# Substitutions in a minibinder for a bacterial HAD family hydrolase

This site on a bacterial HAD family hydrolase mixes hydrophobic side chains, charges of both signs and exposed backbone. A binder must cover the greasy parts without leaving the polar groups stripped of water and unpaired. The starting design approaches it with two helices in 64 residues.

Target: MMITILRPGQEPLEFDFILIDFEGTLASDRRIHPKAKDKINLLSKRTKIYILTKGEKERVEEALRRVKAEIIYLREGEASKQKLDLLLNVGASRAVVVGNGIDDVPLMKEAGFRMAIIGKEGTSIELIQTADIVFTNIVDALDFLLKPLRQKATLGL

Starting design: HPFSPEERRYIRRYVRRLRRAARAVKRIIKRALAEGVKSPRDKRRLRRLIRTYQVLQRLIKKLS

In silico complex, binder last:
């Protein structure tokens, strides 16, 4: 139970876990694109997916209805440390991380594969510099994880 | 070895998405300047947006 990321001229990378930020990454204005939900559920057949959030339990559960992932509720003031602790506990080299904020820089530095989402409100330049690849929306990022052609194309650049 | 035609089509789509995002960020920058930048929070937001725009433009140039 794993996913692979293909790289031209190199051994495929293998991952058991995907850690996804909720605010500003998976959700925009507290809404999730239906296609993103579908793609998470496809990925969940082969990986364990964690969704990391500072949001209120009731609202987040409603937004993530039918999404096959474990929701991790972050305490205010401790989010960056909690994200990093989770990554290290699951095994950083076996995890893909998807984020958009400065709180994600420590997490990104340790992850096996690092994806940054550039949102309309901007994104930390430090995060972009740390990421292995950037996307402007979450659906394209999730598609990348599902589609070998896109992996070879963009990681060949 | 160079990209296949299918890979090139996807790369063009990827760059097109970067261009669209750059235009959206630029519109937000223009609106913020027109509304006025009064608070330290507004200044931090504007700085983040400008730096994001610059990175998008560099990526687009590199890939074009």
């Amino acid at each position: 139970m794993m996913i692979t990321i293909l790289r031209p001229g190199q051994e495929p990378l293998e991952f058991d876990f995907i850690l996804i930020d909720f605010e500003g990454t998976l959700a925009s204005d507290r809404r999730i694109h239906p296609k993103a939900k579908d793609k998470i559920n496809l990925l969940s057949k082969r990986t364990k997916i964690y969704i990391l959030t500072k949001g209120e339990k009731e609202r987040v559960e409603e937004a993530l209805r039918r999404v096959k992932a474990e929701i991790i509720y972050l305490r205010e003031g401790e989010a960056s440390k909690q994200k990093l602790d989770l990554l290290l506990n699951v095994g950083a080299s076996r995890a893909v991380v998807v984020g958009n904020g400065i709180d994600d820089v420590p997490l990104m530095k340790e992850a096996g594969f690092r994806m940054a989402i550039i949102g309309k409100e901007g994104t930390s330049i430090e995060l972009i510099q740390t990421a292995d690849i950037v996307f402007t929306n979450i659906v394209d990022a999730l598609d990348f994880l599902l589609k070998p052609l896109r992996q070879k194309a963009t990681l060949g650049l | 070895h160079p990209f296949s035609p299918e890979e090139r089509r996807y790369i063009r789509r990827y760059v097109r998405r970067l261009r669209r995002a750059a235009r959206a960020v630029k519109r937000i920058i223009k609106r913020a300047l027109a509304e006025g930048v009064k608070s330290p929070r507004d200044k931090r937001r504007l700085r983040r947006l400008i730096r994001t725009y610059q990175v998008l433009q560099r990526l687009i140039k590199k890939l074009s």

All structures and binding effects described here are computed, not measured. Each round makes one substitution in the binder and compares the result with the best design so far.

## Round 1: Tyr14His

Problem: Can histidine replace tyrosine in helix 1?

Solution: Predicted binding is much weaker, so tyrosine stays. Tyr14 hydrogen-bonds to the backbone of target Val134 and packs against Phe135 and Thr154. Histidine may be too short to do both, and the variant cannot be placed reliably.

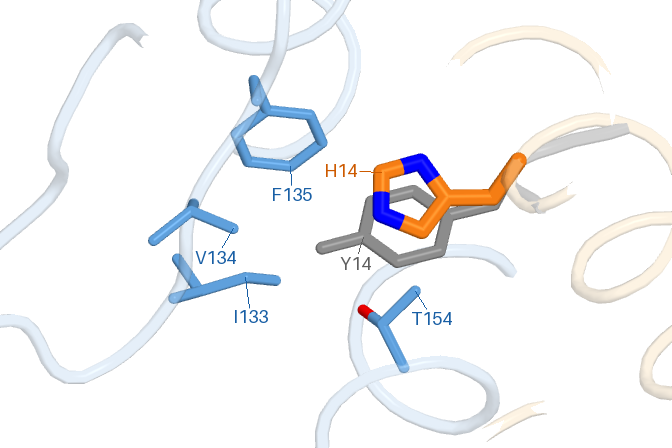
Tyr14His overlaid on the earlier pose near Val134 and Phe135, with the old side chain gray, the new one orange and target residues blue. Each close-up shows one of several predicted models, with close polar atoms joined by dashes; the text goes by what most predictions agree on, which may be fewer bonds.

## Round 2: Arg48Asn

Problem: What does a short amide do here in helix 2?

Solution: It is predicted to weaken binding sharply and is dropped. Arg48 lies along target Gly122 and Thr123 and hydrogen-bonds to the Glu121 backbone. Asparagine lacks its reach and charge, perhaps explaining why no dependable pose emerges.

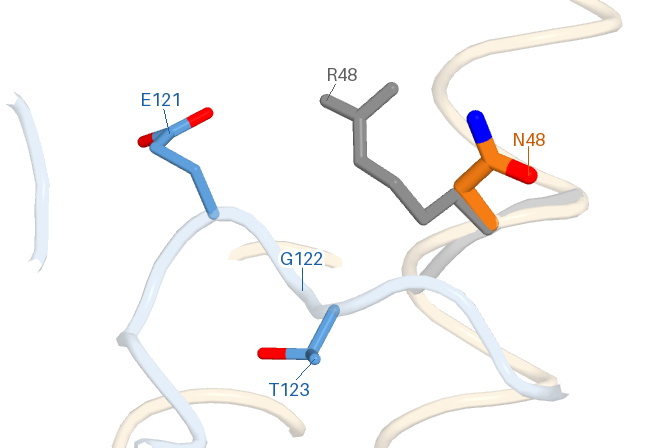
Arg48Asn overlaid on the earlier pose beside target Glu121, Gly122 and Thr123.

## Round 3: Ile11Arg

Problem: How does a charge fare at this hydrophobic helix 1 position?

Solution: The variant is more likely to bind, by the model, and becomes the best design so far. Ile11 packs against target Ala153 and Leu157, whereas arginine hydrogen-bonds to the backbone of Ala153 and Gly156. Binder Glu7 also gains a salt bridge with target Lys152, while binder Leu63 leaves Leu157. The polar gains apparently outweigh the lost packing.

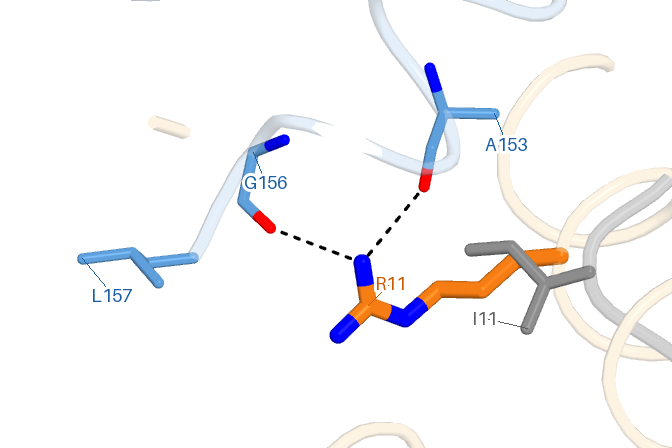
Ile11Arg beside target Ala153, Gly156 and Leu157.

## Round 4: Tyr14Val

Problem: Does a small hydrophobic residue suit position 14?

Solution: The variant is far inferior by the score and is discarded. Its placement is uncertain. Valine has neither a hydroxyl for the target's Val134 backbone nor a broad ring to lay against Phe135.

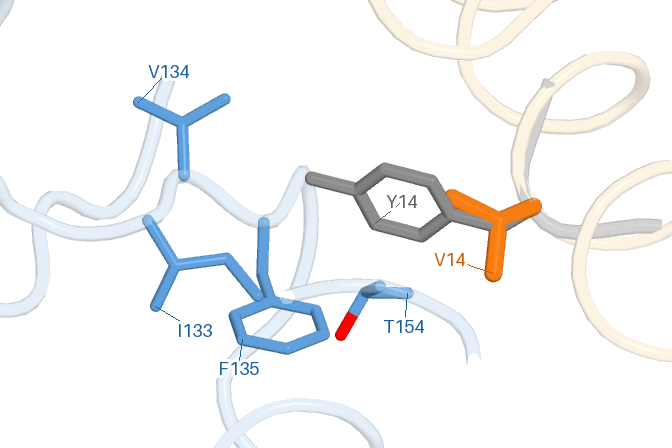
Tyr14Val overlaid on the earlier pose near target Val134, Phe135 and Thr154.

## Round 5: Tyr14Gln

Problem: What about a flexible amide there?

Solution: Predicted binding is again much weaker, and Tyr14 remains. Glutamine can donate hydrogen bonds, yet yields no trustworthy complex. Together, the three replacements suggest that tyrosine's combination of reach, ring and hydroxyl matters.

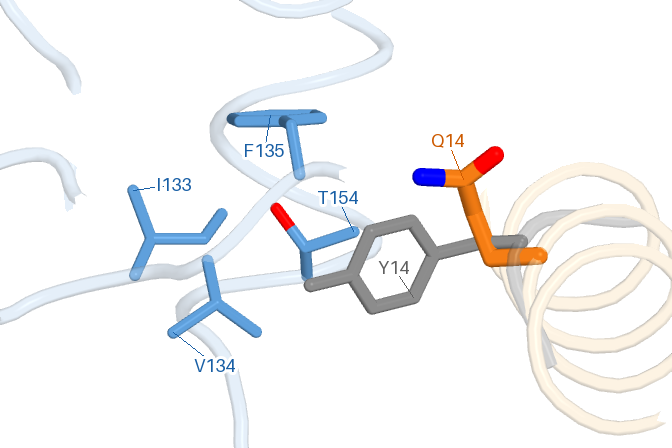
Tyr14Gln overlaid on the earlier pose near target Val134, Phe135 and Thr154.

## Round 6: Arg58Val

Problem: What follows from removing this helix 2 charge?

Solution: Predicted binding is essentially unchanged, and Arg58 stays. Neither residue touches the target consistently, so there is probably little to gain or lose.

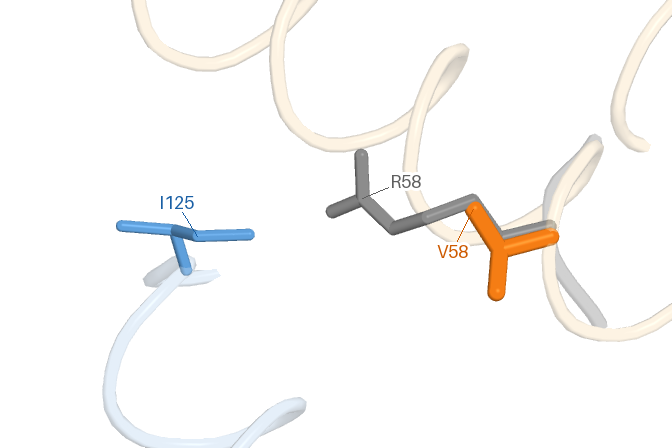
Arg58Val shown with target Ile125.

## Round 7: Glu7Trp

Problem: How does a bulky aromatic fare early in helix 1?

Solution: The variant is far less likely to bind, by the model, and is set aside. Glu7 rests against target Leu149 and Ala153 while pairing with Lys152. Tryptophan cannot form that salt bridge, and no reliable pose is found.

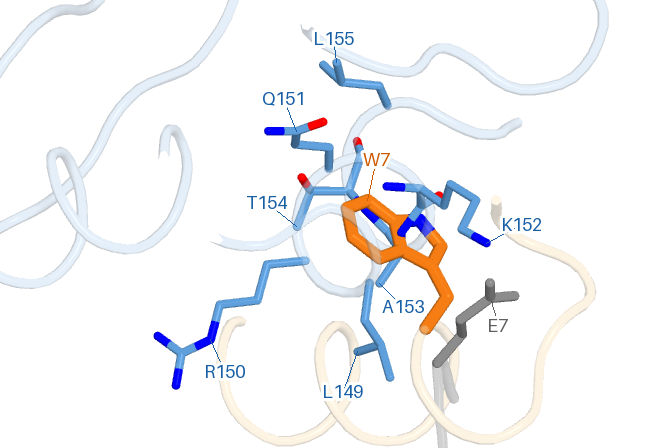
Glu7Trp overlaid on the earlier pose near target Leu149, Lys152 and Ala153.

## Round 8: Glu7Leu

Problem: Can leucine, closer to glutamate in size, serve instead?

Solution: It is predicted to weaken binding greatly, so Glu7 stays. The pose is again uncertain. Since both replacements are uncharged, losing the carboxylate near target Lys152 seems a likelier cause than bulk alone.

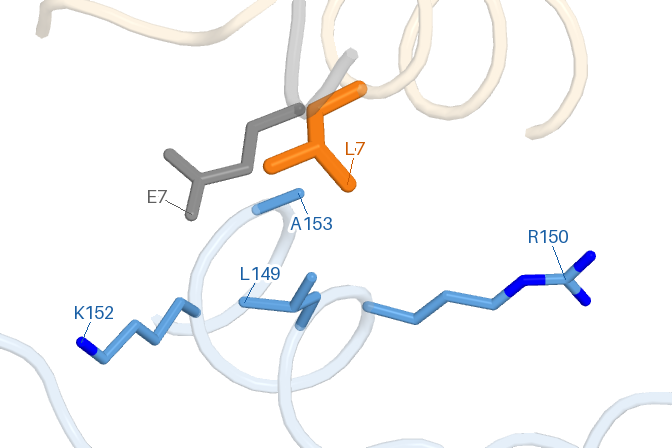
Glu7Leu near target Leu149, Arg150, Lys152 and Ala153.

## Round 9: Glu6Val

Problem: What happens when the neighboring glutamate becomes valine?

Solution: The variant is about level by the score and is not adopted. Both residues pack against target Leu149, suggesting that this contact needs only some hydrocarbon surface.

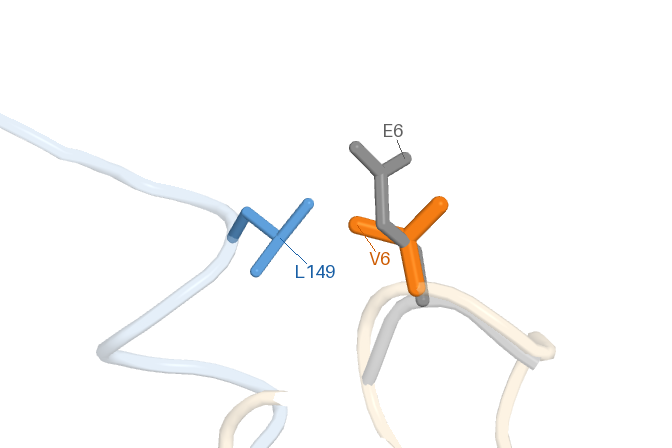
Glu6Val beside target Leu149.

## Round 10: Phe3Leu

Problem: Can leucine replace the ring in the binder's opening loop?

Solution: Predicted binding hardly changes, and Phe3 stays. Phenylalanine covers target Ala153, Gly156 and Leu157, while leucine only grazes Lys152 and Ala153. Binder His1 gains contact with target Gly9, which may compensate, or the ring may simply contribute little.

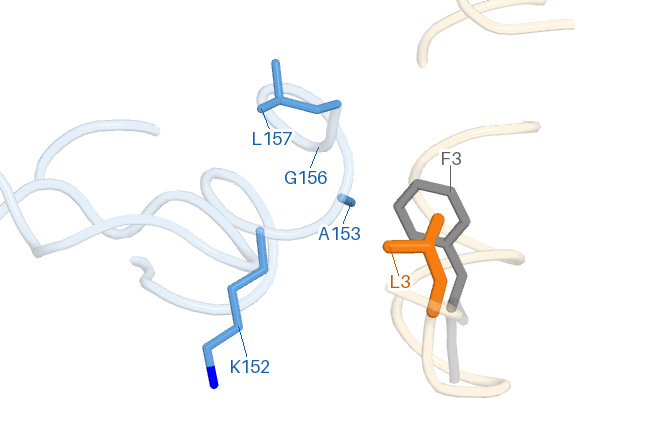
Phe3Leu near target Lys152, Ala153, Gly156 and Leu157.

## Round 11: Arg48Lys

Problem: Are the two long basic residues interchangeable here?

Solution: The variant is about as likely to bind, by the model, and Arg48 stays. Lysine gives up the hydrogen bond to the target's Glu121 backbone but lies against Gly122 and Thr123. Length and positive charge seem to matter more than that bond.

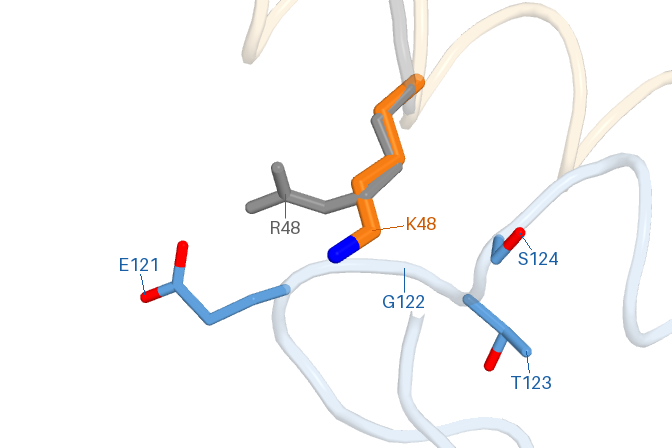
Arg48Lys beside the target loop from Glu121 to Ser124.

## Round 12: Arg11Val

Problem: How does a small hydrophobic residue compare at position 11?

Solution: Predicted binding is much weaker, so Arg11 remains. Valine touches target Ala153 but cannot hydrogen-bond to its backbone or that of Gly156. Binder Glu7 loses its salt bridge with Lys152, and binder Leu63 returns to Leu157. This reversal of round 3 suggests that Arg11 supports a wider polar network.

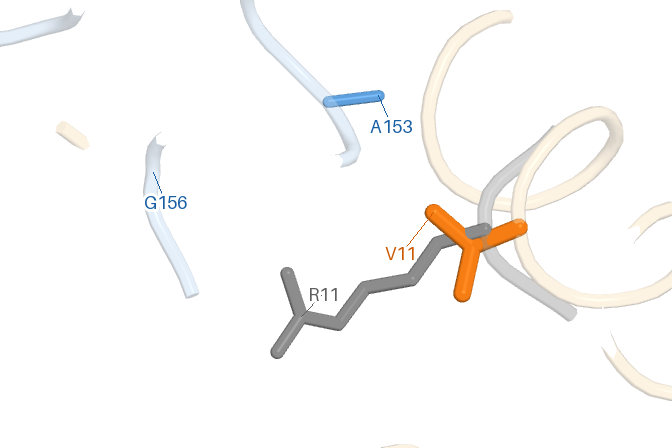
Arg11Val beside target Ala153 and Gly156.

## Round 13: Leu49Ile

Problem: Does the branching of this helix 2 side chain matter?

Solution: The two designs are comparable by the score, and Leu49 stays. Leucine only brushes target Lys120 and Glu121 at this stage, so isoleucine's lack of a consistent contact probably costs little.

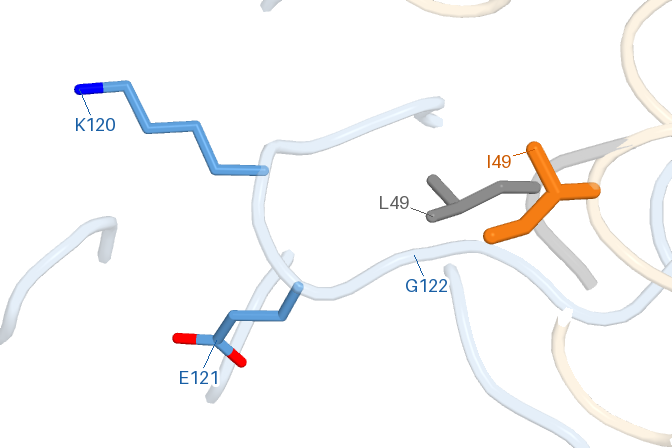
Leu49Ile near target Lys120, Glu121 and Gly122.

## Round 14: Arg51Gly

Problem: What does removing a whole side chain from helix 2 do?

Solution: It is predicted to strengthen binding, and Gly51 is carried forward. Arginine packs against target Ile125, which glycine scarcely reaches. Removing a charge from beside a hydrophobic residue may help, but glycine usually destabilizes helices, and the contacts do not settle the cause.

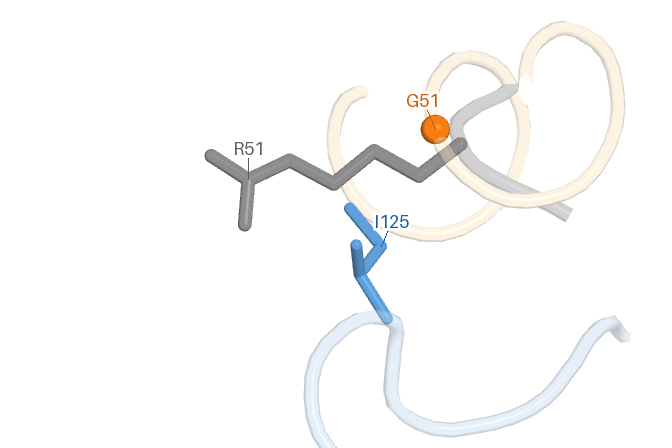
Arg51Gly beside target Ile125.

## Round 15: Tyr10Asp

Problem: Can an acid replace this helix 1 aromatic?

Solution: The variant is far less likely to bind, by the model, and Tyr10 stays. The ring packs against target Arg150, Ala153 and Thr154. Aspartate could in principle pair with Arg150, but no convincing pose appears, probably because it cannot cover that surface.

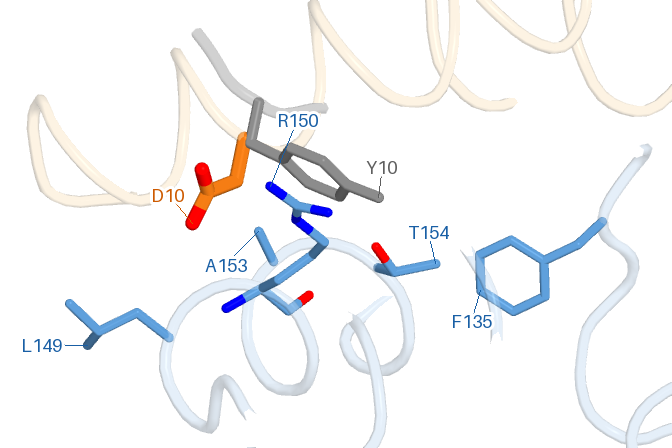
Tyr10Asp overlaid on the earlier pose near target Arg150, Ala153 and Thr154.

## Round 16: Leu59Val

Problem: What does shortening this leucine late in helix 2 do?

Solution: Predicted binding is stronger, making this the best design so far. Leu59 packs against target Val134, whereas valine has no lasting target contact, and binder Leu56 also loses touch with Ile118. These losses do not explain the gain.

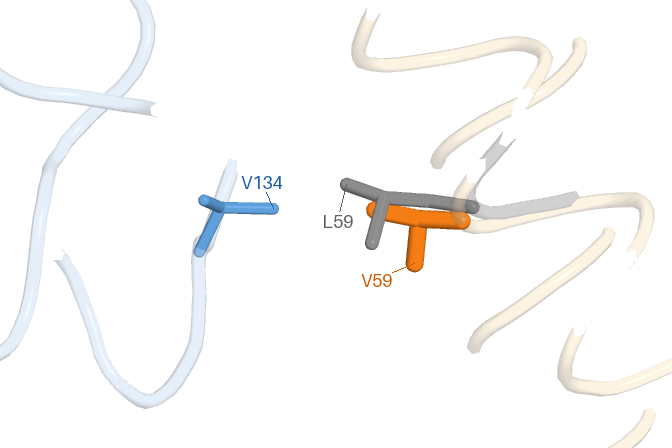
Leu59Val near target Val134.

## Round 17: Arg17Lys

Problem: Can lysine stand in for this helix 1 arginine?

Solution: Predicted binding is about the same, and Arg17 stays. Both form a salt bridge with target Asp140. Lysine avoids arginine's close approach to the like-charged target Arg150, without evident benefit.

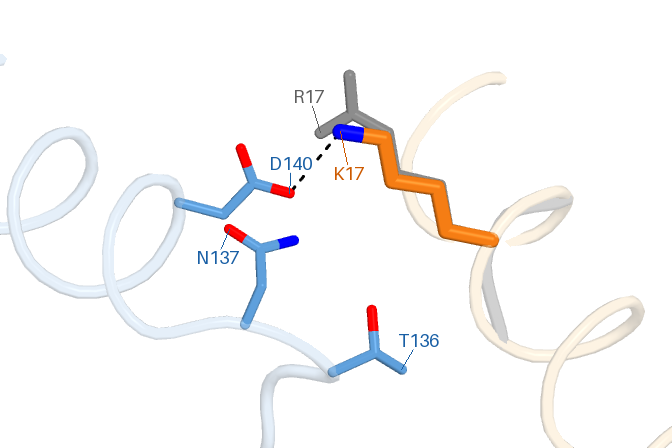
Arg17Lys near target Thr136, Asn137 and Asp140.

## Round 18: Arg48Tyr

Problem: How does an aromatic ring fare at position 48?

Solution: The variant is inferior by the score, so Arg48 remains. Tyrosine only skims target Thr123, losing the Glu121 backbone bond and the Gly122 packing, although binder Leu56 regains Ile118. With the asparagine and lysine results, this points to a preference for a long, flexible cation.

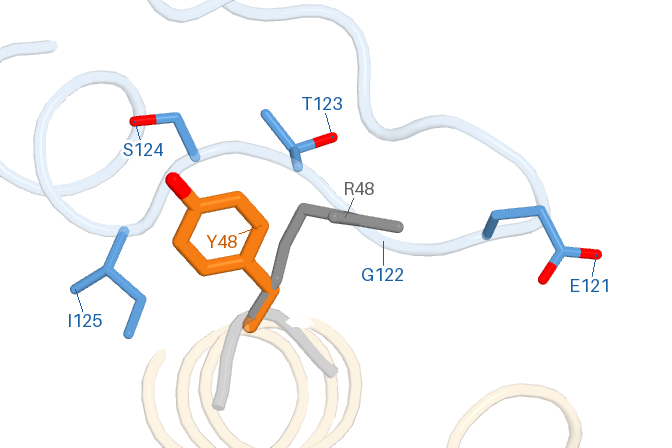
Arg48Tyr beside the target stretch from Glu121 to Ile125.

## The final design

The best design overall carries Ile11Arg, Arg51Gly and Leu59Val. Its predicted binding is much stronger than the starting design's, and its interface is modelled with confidence.

Final design: HPFSPEERRYRRRYVRRLRRAARAVKRIIKRALAEGVKSPRDKRRLRRLIGTYQVLQRVIKKLS

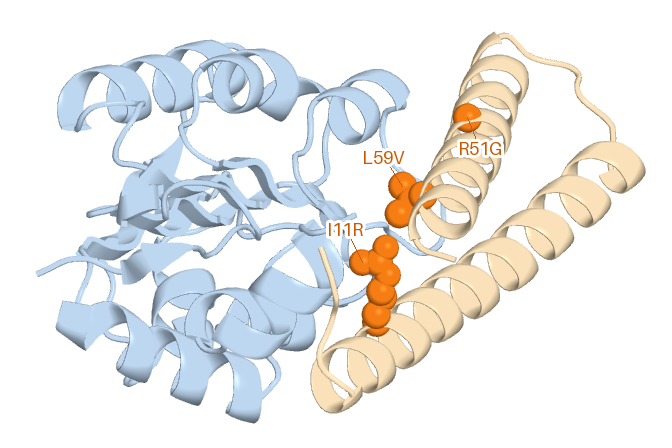
The final complex, with the target pale blue, the binder pale orange and side chains that differ from the start as orange spheres.

## What this target wants

On binder helix 1, the predictions favor tyrosine at 10, covering target Arg150, Ala153 and Thr154, and at 14, packing against Phe135 while bonding to the Val134 backbone. They favor arginine at 11 for the backbone of Ala153 and Gly156, and glutamate at 7 for Lys152. Either arginine or lysine at 17 pairs with Asp140.

On helix 2, they favor a long basic residue at 48, along the target's Glu121 to Thr123 loop. Binder Arg45 and Thr52 also engage that loop, though neither is varied here. Smaller residues are preferred at 51 and 59, for unclear reasons, while positions 3, 6, 49 and 58 tolerate the substitutions tried.

The predictions argue against shrinking either tyrosine, placing hydrophobic residues at 7 or 11, or putting a short amide or aromatic ring at 48.